# Changing a nanobody against an Actinomycetes zinc finger protein

The target is a zinc finger protein from Actinomycetes.

Target sequence: MADSRAPSHPQRWRKVSTWETVQVEDRRMCASCRTVVRSYTYRFHPADSPFYERCVWLSWCSGCRVYTGAMVNVPRDQVLPDALASLRPEERERLKASEIRLVEYLSSRPEDT

Starting nanobody, numbered sequentially along the chain: QVQLQESGGGLVQAGGSLRLSCAASGGTSSRYFMGWFRQAPGKEREFVAASSGSGSLRYYADSVRGRFTISRDNAKNTVYLEMNSLKPEDTAVYYCAADRARGDFPPGPGLVQFWGQGTQVTVSS

Computed backbone of the complex, before any changes:
């Protein structure tokens, strides 16, 4: 049988601490699959929260379907790019509540340059 | 390739302050995310702070929030880490780090391309 073993379901996203990357010109790429490594940082808490500065940082390779995440502090006076600005509030909250859903959504869209 | 040289480490009492500097050569610093990682004995290297190439985006580990400030002077190809209210748990070798890739500076050491030699910071109680 031809490799009909192509998965009957998509390869699952896997959270890792690190993976090997290489820099090619001005882009960071996954060493294994050469897919561009992307990242996104977002405000998780409401603007009136004492935790507003605690942001989630995500970085991923859609080719290998691996991602990593961390909490980073971004001073409240900094404006972060908002890739979810065009979404309805319910959908924004659903995506922000799940790192995997958010990474899947962002990876399926072109990177804004 | 870009070379990074740290300075400003030393011994300080708890509650004190230090300013670390990292000079970049062999490249234009504004094209790099630059930042600081640290490694305490027996521990893995951990993210401390990072600044985008223009300096408009700055990120901090939760453990240093409100105490450390990253800044840069692109005319001098230098990034700084102002460390205040130092604690014994800040004792570590501090490494300057740089990465030319687009996007946010990652907090993990596996995503950093260039490292300095490190400078020891020791905070006594």
């Amino acid at each position: 049988m031809a490799d009909s073993r192509a998965p009957s379901h998509p390869q699952r996203w896997r959270k890792v601490s690190t993976w090997e990357t290489v820099q090619v010109e001005d882009r960071r790429m996954c060493a294994s699959c050469r897919t561009v490594v992307r990242s996104y940082t977002y405000r998780f808490h409401p603007a009136d929260s004492p935790f507003y500065e605690r942001c989630v940082w995500l970085s991923w390779c859609s080719g290998c379907r691996v991602y990593t995440g961390a909490m980073v502090n971004v001073p409240r006076d900094q404006v972060l790019p908002d890739a979810l600005a065009s979404l309805r509030p319910e959908e924004r909250e659903r995506l922000k509540a799940s790192e995997i859903r958010l990474v899947e959504y962002l990876s399926s869209r072109p990177e804004d340059t | 390739q870009v070379q990074l040289q740290e300075s400003g480490g030393g011994l300080v009492q708890a509650g004190g302050s230090l300013r670390l500097s990292c000079a970049a050569s062999g490249g234009t610093s504004s094209r790099y995310f630059m930042g600081w990682f640290r490694q305490a004995p027996g521990k893995e290297r951990e993210f401390v702070a990072a600044s985008s190439g223009s300096g408009s985006l700055r990120y901090y580990a939760d453990s240093v929030r409100g105490r450390f400030t990253i800044s840069r002077d692109n005319a001098k190809n230098t990034v700084y880490l102002e460390m205040n209210s130092l604690k014994p748990e800040d004792t570590a070798v501090y490494y300057c780090a740089a990465d030319r890739a687009r996007g946010d500076f990652p907090p993990g050491p596996g995503l950093v391309q260039f490292w300095g030699q490190g400078t020891q910071v020791t905070v006594s109680s």

All structures and binding outcomes described here come from computation, and none has been measured.

## 1. L57N and L111Q

The mutant carrying L57N and L111Q ranks lower than the starting design, which remains the baseline. Binder Leu111 lies against target Trp57; glutamine keeps the backbone hydrogen bond to target Arg28 but leaves the indole ring. Losing this hydrophobic contact is a plausible cost, though binder Asn57 also gives up a faint contact with target Leu80.

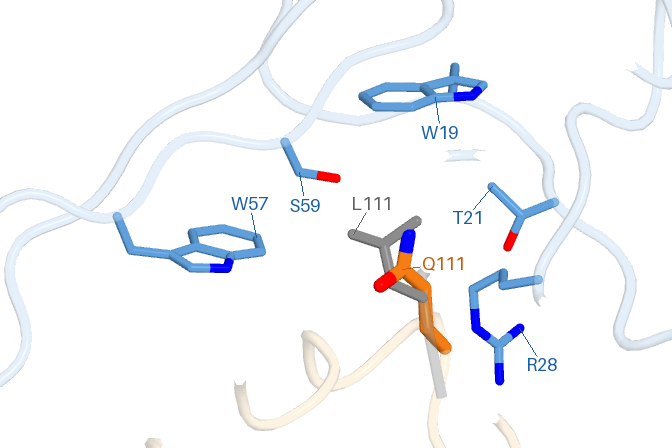
L111Q, with the old side chain gray, the new one orange, and target residues including Arg28 and Trp57 blue. In every panel, a dashed line is a polar contact in that particular model; only those that persist from model to model count as bonds in the text.

## 2. R58I and G103L

Together, R58I and G103L are predicted to be damaging. Binder Ile58 retains the backbone hydrogen bond to target Gln78 but lacks arginine's packing against that residue, and binder Tyr60 parts from target Pro75. The added leucine finds no lasting partner, and gains elsewhere apparently fail to compensate.

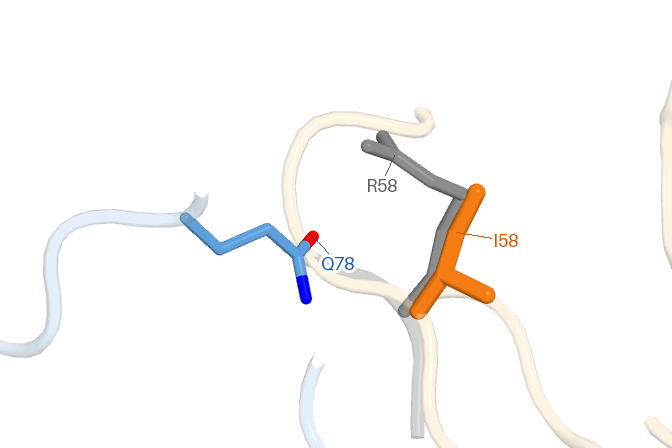
R58I beside target Gln78.

## 3. D99Y and A101Q

Computed binding goes down with D99Y and A101Q. In the baseline, both binder positions engage target Arg28, Asp99 through a salt bridge and Ala101 through packing. Neither replacement maintains its interaction, which suggests that this arginine is better served by a carboxylate and a small neighbor.

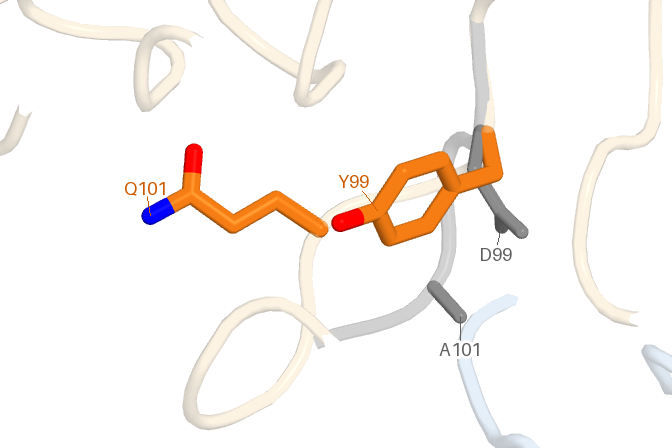
D99Y and A101Q, with the old binder laid onto the new pose.

## 4. G103Y and V112Y

The mutant with G103Y and V112Y is predicted to bind better and becomes the baseline. Direct contacts explain little: binder Tyr103 only grazes target Thr113, and binder Tyr112 has no consistent partner. Elsewhere, binder Leu57 gains packing against target Pro81, and binder Asp104 a hydrogen bond to target Ser39, so the benefit may be indirect.

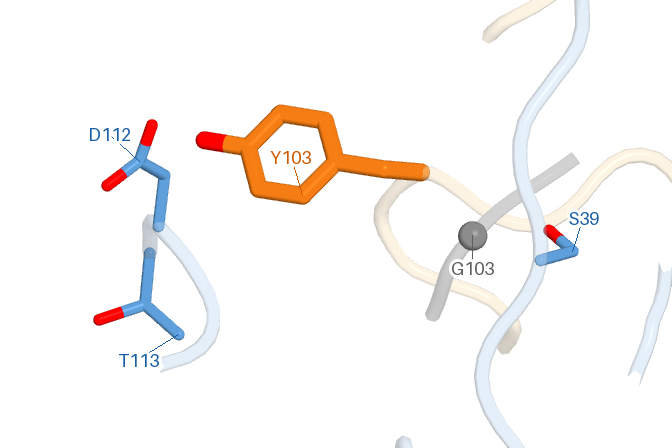
G103Y near target Ser39, Asp112 and Thr113.

## 5. R58V, G108H and G110E

Combining R58V, G108H and G110E is predicted to be advantageous, and all three are carried forward. Binder Val58 keeps the backbone bond to target Gln78 and meets the nonpolar ring of target Pro75. In the CDR3 loop, two previously unengaged positions find partners: His108 rests against target Trp57 and Thr68, while Glu110 hydrogen-bonds to target Thr18. The broader interface probably helps, but no single change can take the credit.

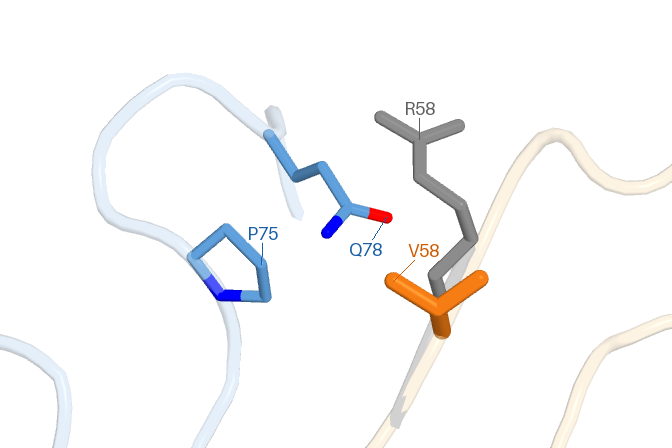
R58V beside target Pro75 and Gln78.

## 6. R100Y

On its own, R100Y ranks far lower than the baseline. Binder Arg100 makes a backbone hydrogen bond to target Gln23, whereas tyrosine lies against target Glu25 and Asp26. A positive side chain may suit that acidic patch better than a neutral ring does.

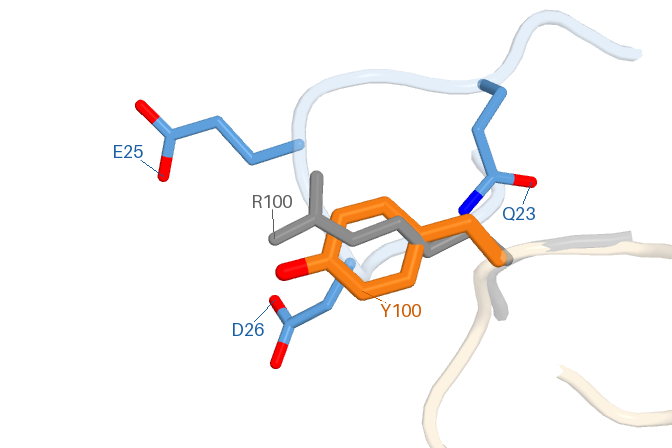
R100Y among target Gln23, Glu25 and Asp26.

## 7. Y59N and E110L

With Y59N and E110L, computed binding goes down sharply. Binder Tyr59 covers target Thr41, Val72 and Val74, none of which the small, polar asparagine holds. Binder Leu110 trades the hydrogen bond to target Thr18 for packing against target Trp19, Thr21, Arg28 and Trp57. The nanobody also docks differently, making the loss hard to assign.

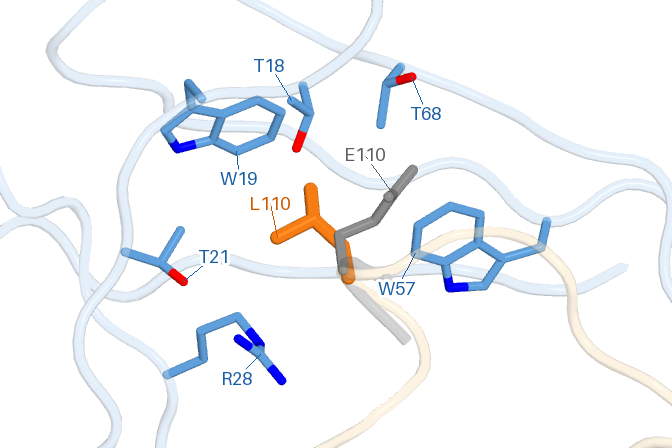
E110L near target Thr18, Trp19, Arg28 and Trp57, with the old binder laid onto the new pose.

## 8. R100Y and R102H

Pairing R100Y with R102H gives a mutant predicted to bind far worse. Binder His102 replaces a close approach of like charges with a hydrogen bond to target Arg27. That looks favorable locally, yet it does not rescue R100Y, already damaging alone. Binder Phe105 also loses its packing against target Arg28 and Val37.

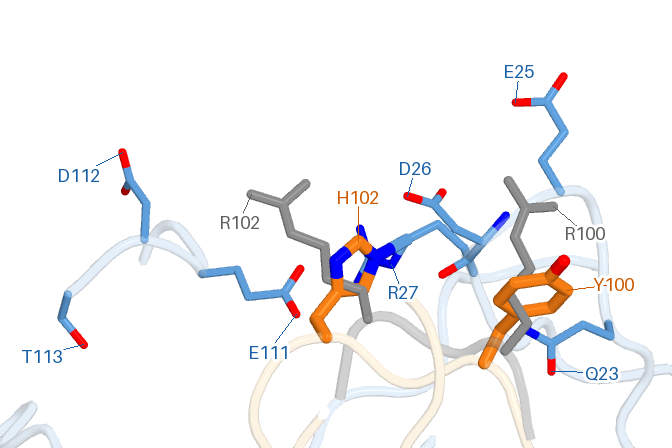
R100Y and R102H near target Gln23, Asp26 and Arg27.

## 9. F105G and L111F

The mutant bearing F105G and L111F is superior by the score and becomes the baseline. Binder Phe105 had rested on target Arg28, Val37 and Trp57, packing that glycine gives up. Binder Phe111, however, keeps leucine's contacts with target Arg28 and extends to target Trp19, Thr21 and Trp57. An aromatic ring may serve this surface better from position 111, although the changes are not tested separately.

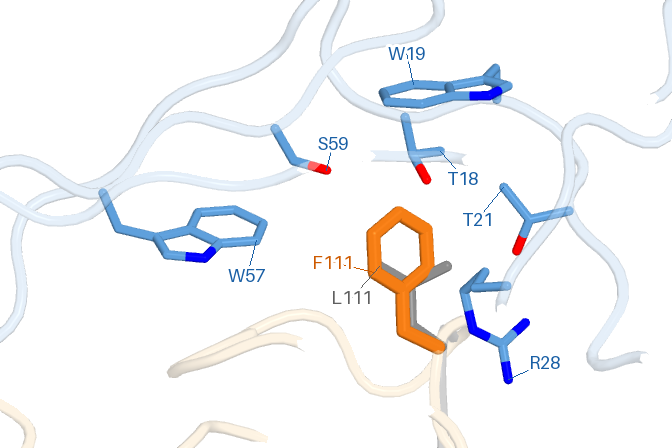
L111F among target Trp19, Thr21, Arg28 and Trp57.

## 10. Y59L and G105F

Introducing Y59L and G105F yields a mutant that ranks lower. The restored binder Phe105 recovers its former partners, while binder Leu59 retains target Val72 and Val74 but misses Thr41. Leucine may cover this patch less fully than tyrosine, or the returning ring may carry a cost that its contacts do not show.

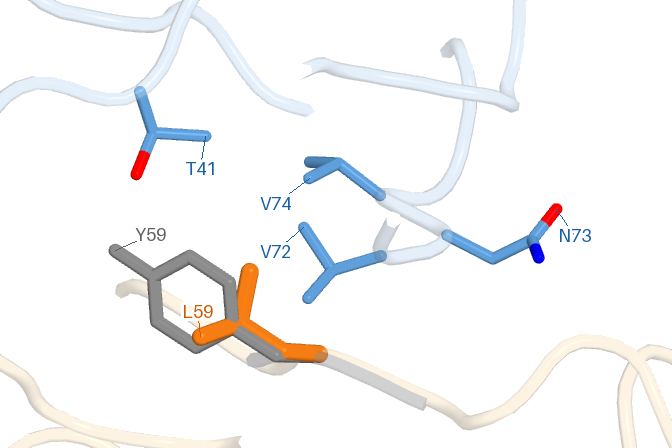
Y59L beside target Thr41, Val72 and Val74.

## 11. L57V, D99Y and F111D

The changes L57V, D99Y and F111D are predicted to be severely damaging as a set. The salt bridge to target Arg28 passes from binder position 99 to Asp111, but the packing of Phe111 against target Trp19 and Trp57 disappears. Binder Val57 also brushes less of the target than leucine does. A relocated charge pair seems a poor exchange for the aromatic contacts.

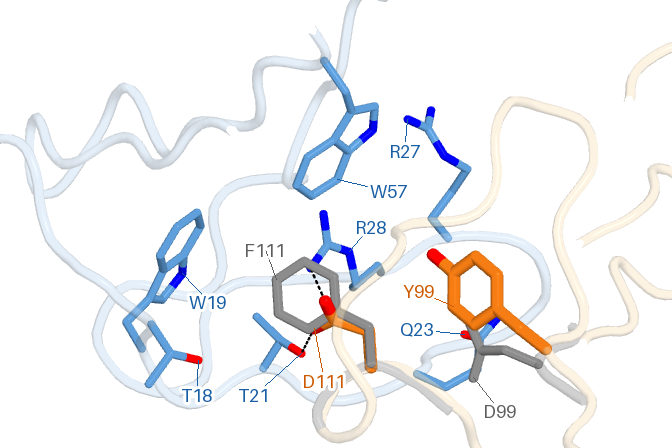
F111D and D99Y near target Trp19, Gln23, Arg28 and Trp57.

## 12. S56N, Y59L and R100Y

The mutant with S56N, Y59L and R100Y is far inferior by the score. Binder position 56 stays marginal, and binder Leu59 keeps only target Val72. Binder Tyr100 gains a backbone hydrogen bond to target Gln23, so that bond is evidently not enough. Loss of the arginine's charge and thinner packing at position 59 remain plausible causes.

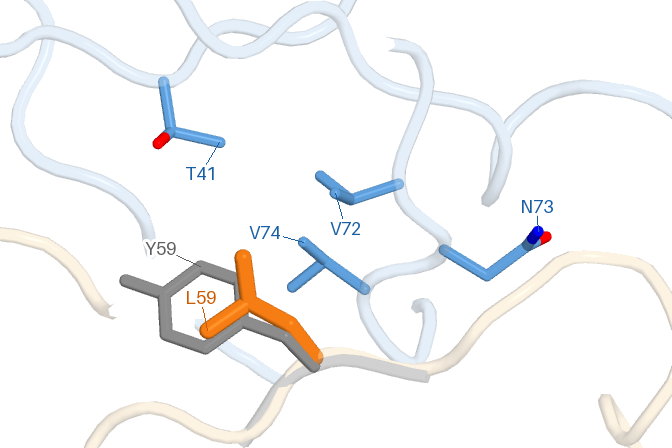
Y59L with target Thr41, Val72, Asn73 and Val74.

## 13. Y103F and P107D

Computed binding falls steeply with Y103F and P107D. Binder Phe103 touches more of the target than tyrosine does, but binder Asp107 loses proline's contacts with target Trp57 and Ala70. Binder Phe111 also leaves target Trp19 and Thr21. Putting a carboxylate on a nonpolar patch while removing proline's restraint on the loop may outweigh the added packing.

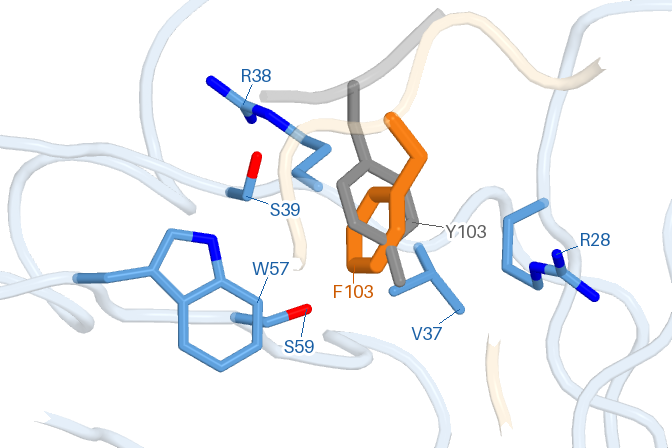
Y103F among target Arg28, Val37, Ser39 and Trp57.

## 14. D104P

The single change D104P is predicted to be advantageous and joins the baseline. Binder Pro104 preserves the backbone hydrogen bonds to target Ser39 and Trp57, while neighboring Tyr103 gains packing against target Arg38 and Glu111. Proline may hold the loop in a suitable shape, and removing a negative charge near target Glu111 could also help.

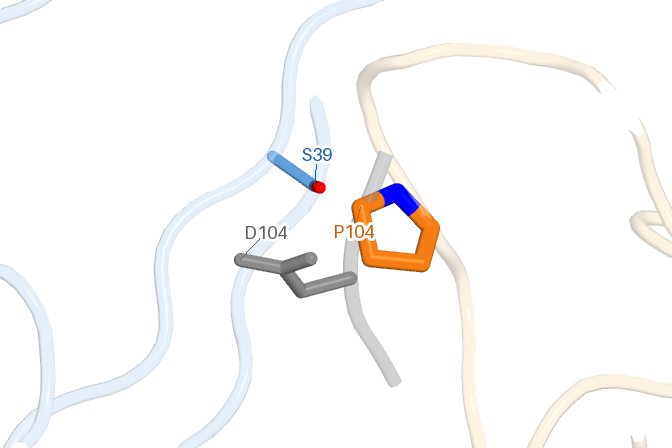
D104P beside target Ser39.

## 15. Y103P and E110D

The pair Y103P and E110D is predicted to be tolerated, ranking about level with the baseline, which is retained. Binder Pro103 lies along target Val37, Arg38 and Ser39, and binder Asp110 hydrogen-bonds to target Thr18. Meanwhile, binder Pro104 loses its backbone bonds to the target, so gains and losses appear to cancel.

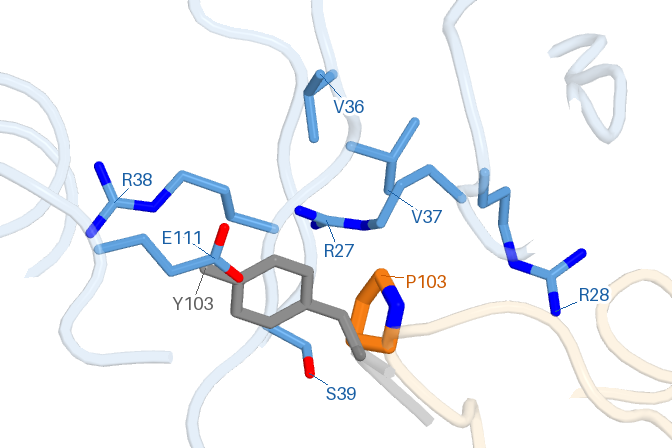
Y103P near target Val37, Arg38 and Ser39.

## 16. Y59S and R102Y

With Y59S and R102Y, the nanobody is predicted to bind far worse. In the baseline, binder Tyr59 covers target Val72 and Val74, and binder Arg102 hydrogen-bonds to the backbone of target Asp26 and Asp112. The mutant cannot be placed reliably on the target, so disruption of these contacts is only an inference.

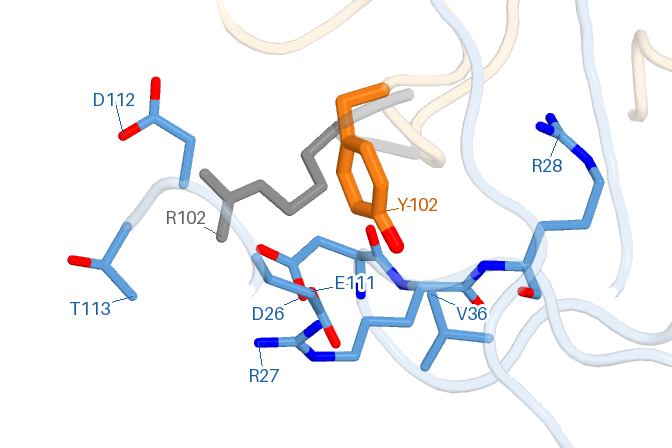
R102Y near target Asp26, Arg27 and Asp112, with the mutant laid onto the earlier design's pose.

## What this target wants from a binder

The best design is mutant 14, which carries R58V, G103Y, D104P, F105G, G108H, G110E, L111F and V112Y. It ranks far higher than the starting nanobody, and its interface is predicted with confidence.

Final sequence: QVQLQESGGGLVQAGGSLRLSCAASGGTSSRYFMGWFRQAPGKEREFVAASSGSGSLVYYADSVRGRFTISRDNAKNTVYLEMNSLKPEDTAVYYCAADRARYPGPPHPEFYQFWGQGTQVTVSS

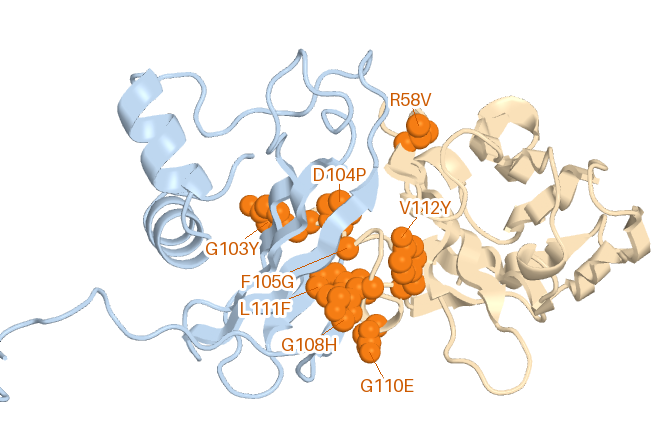
The final complex, with the target pale blue, the binder pale orange, and side chains that differ from the start as orange spheres.

The predictions favor a CDR3 loop that gathers around target Arg28 and Trp57. Binder Asp99 supplies the arginine's countercharge, with small Ala101 alongside. The rings of binder Pro106, Pro107 and His108 meet the tryptophan, and aromatic Phe111 spans both target residues. Proline at binder position 104 is the only predicted gain isolated by a single change.

A second patch rests on CDR2 and the adjoining framework. Here the predictions favor binder Tyr59 over target Val72 and Val74, and accommodate compact Val58 against target Pro75. Binder Tyr60 pairs its backbone with target Asn73, while binder Asp62 and Arg65 form salt bridges with target Arg54 and Glu53, respectively, although these three binder positions are never varied.

The change most clearly disfavored is R100Y, which removes a positive charge beside an acidic target loop. With less certainty, because the changes come in combinations, the predictions also argue against a smaller side chain at binder position 59, tyrosine in place of Asp99, a carboxylate in place of Pro107, and a polar or charged residue at position 111.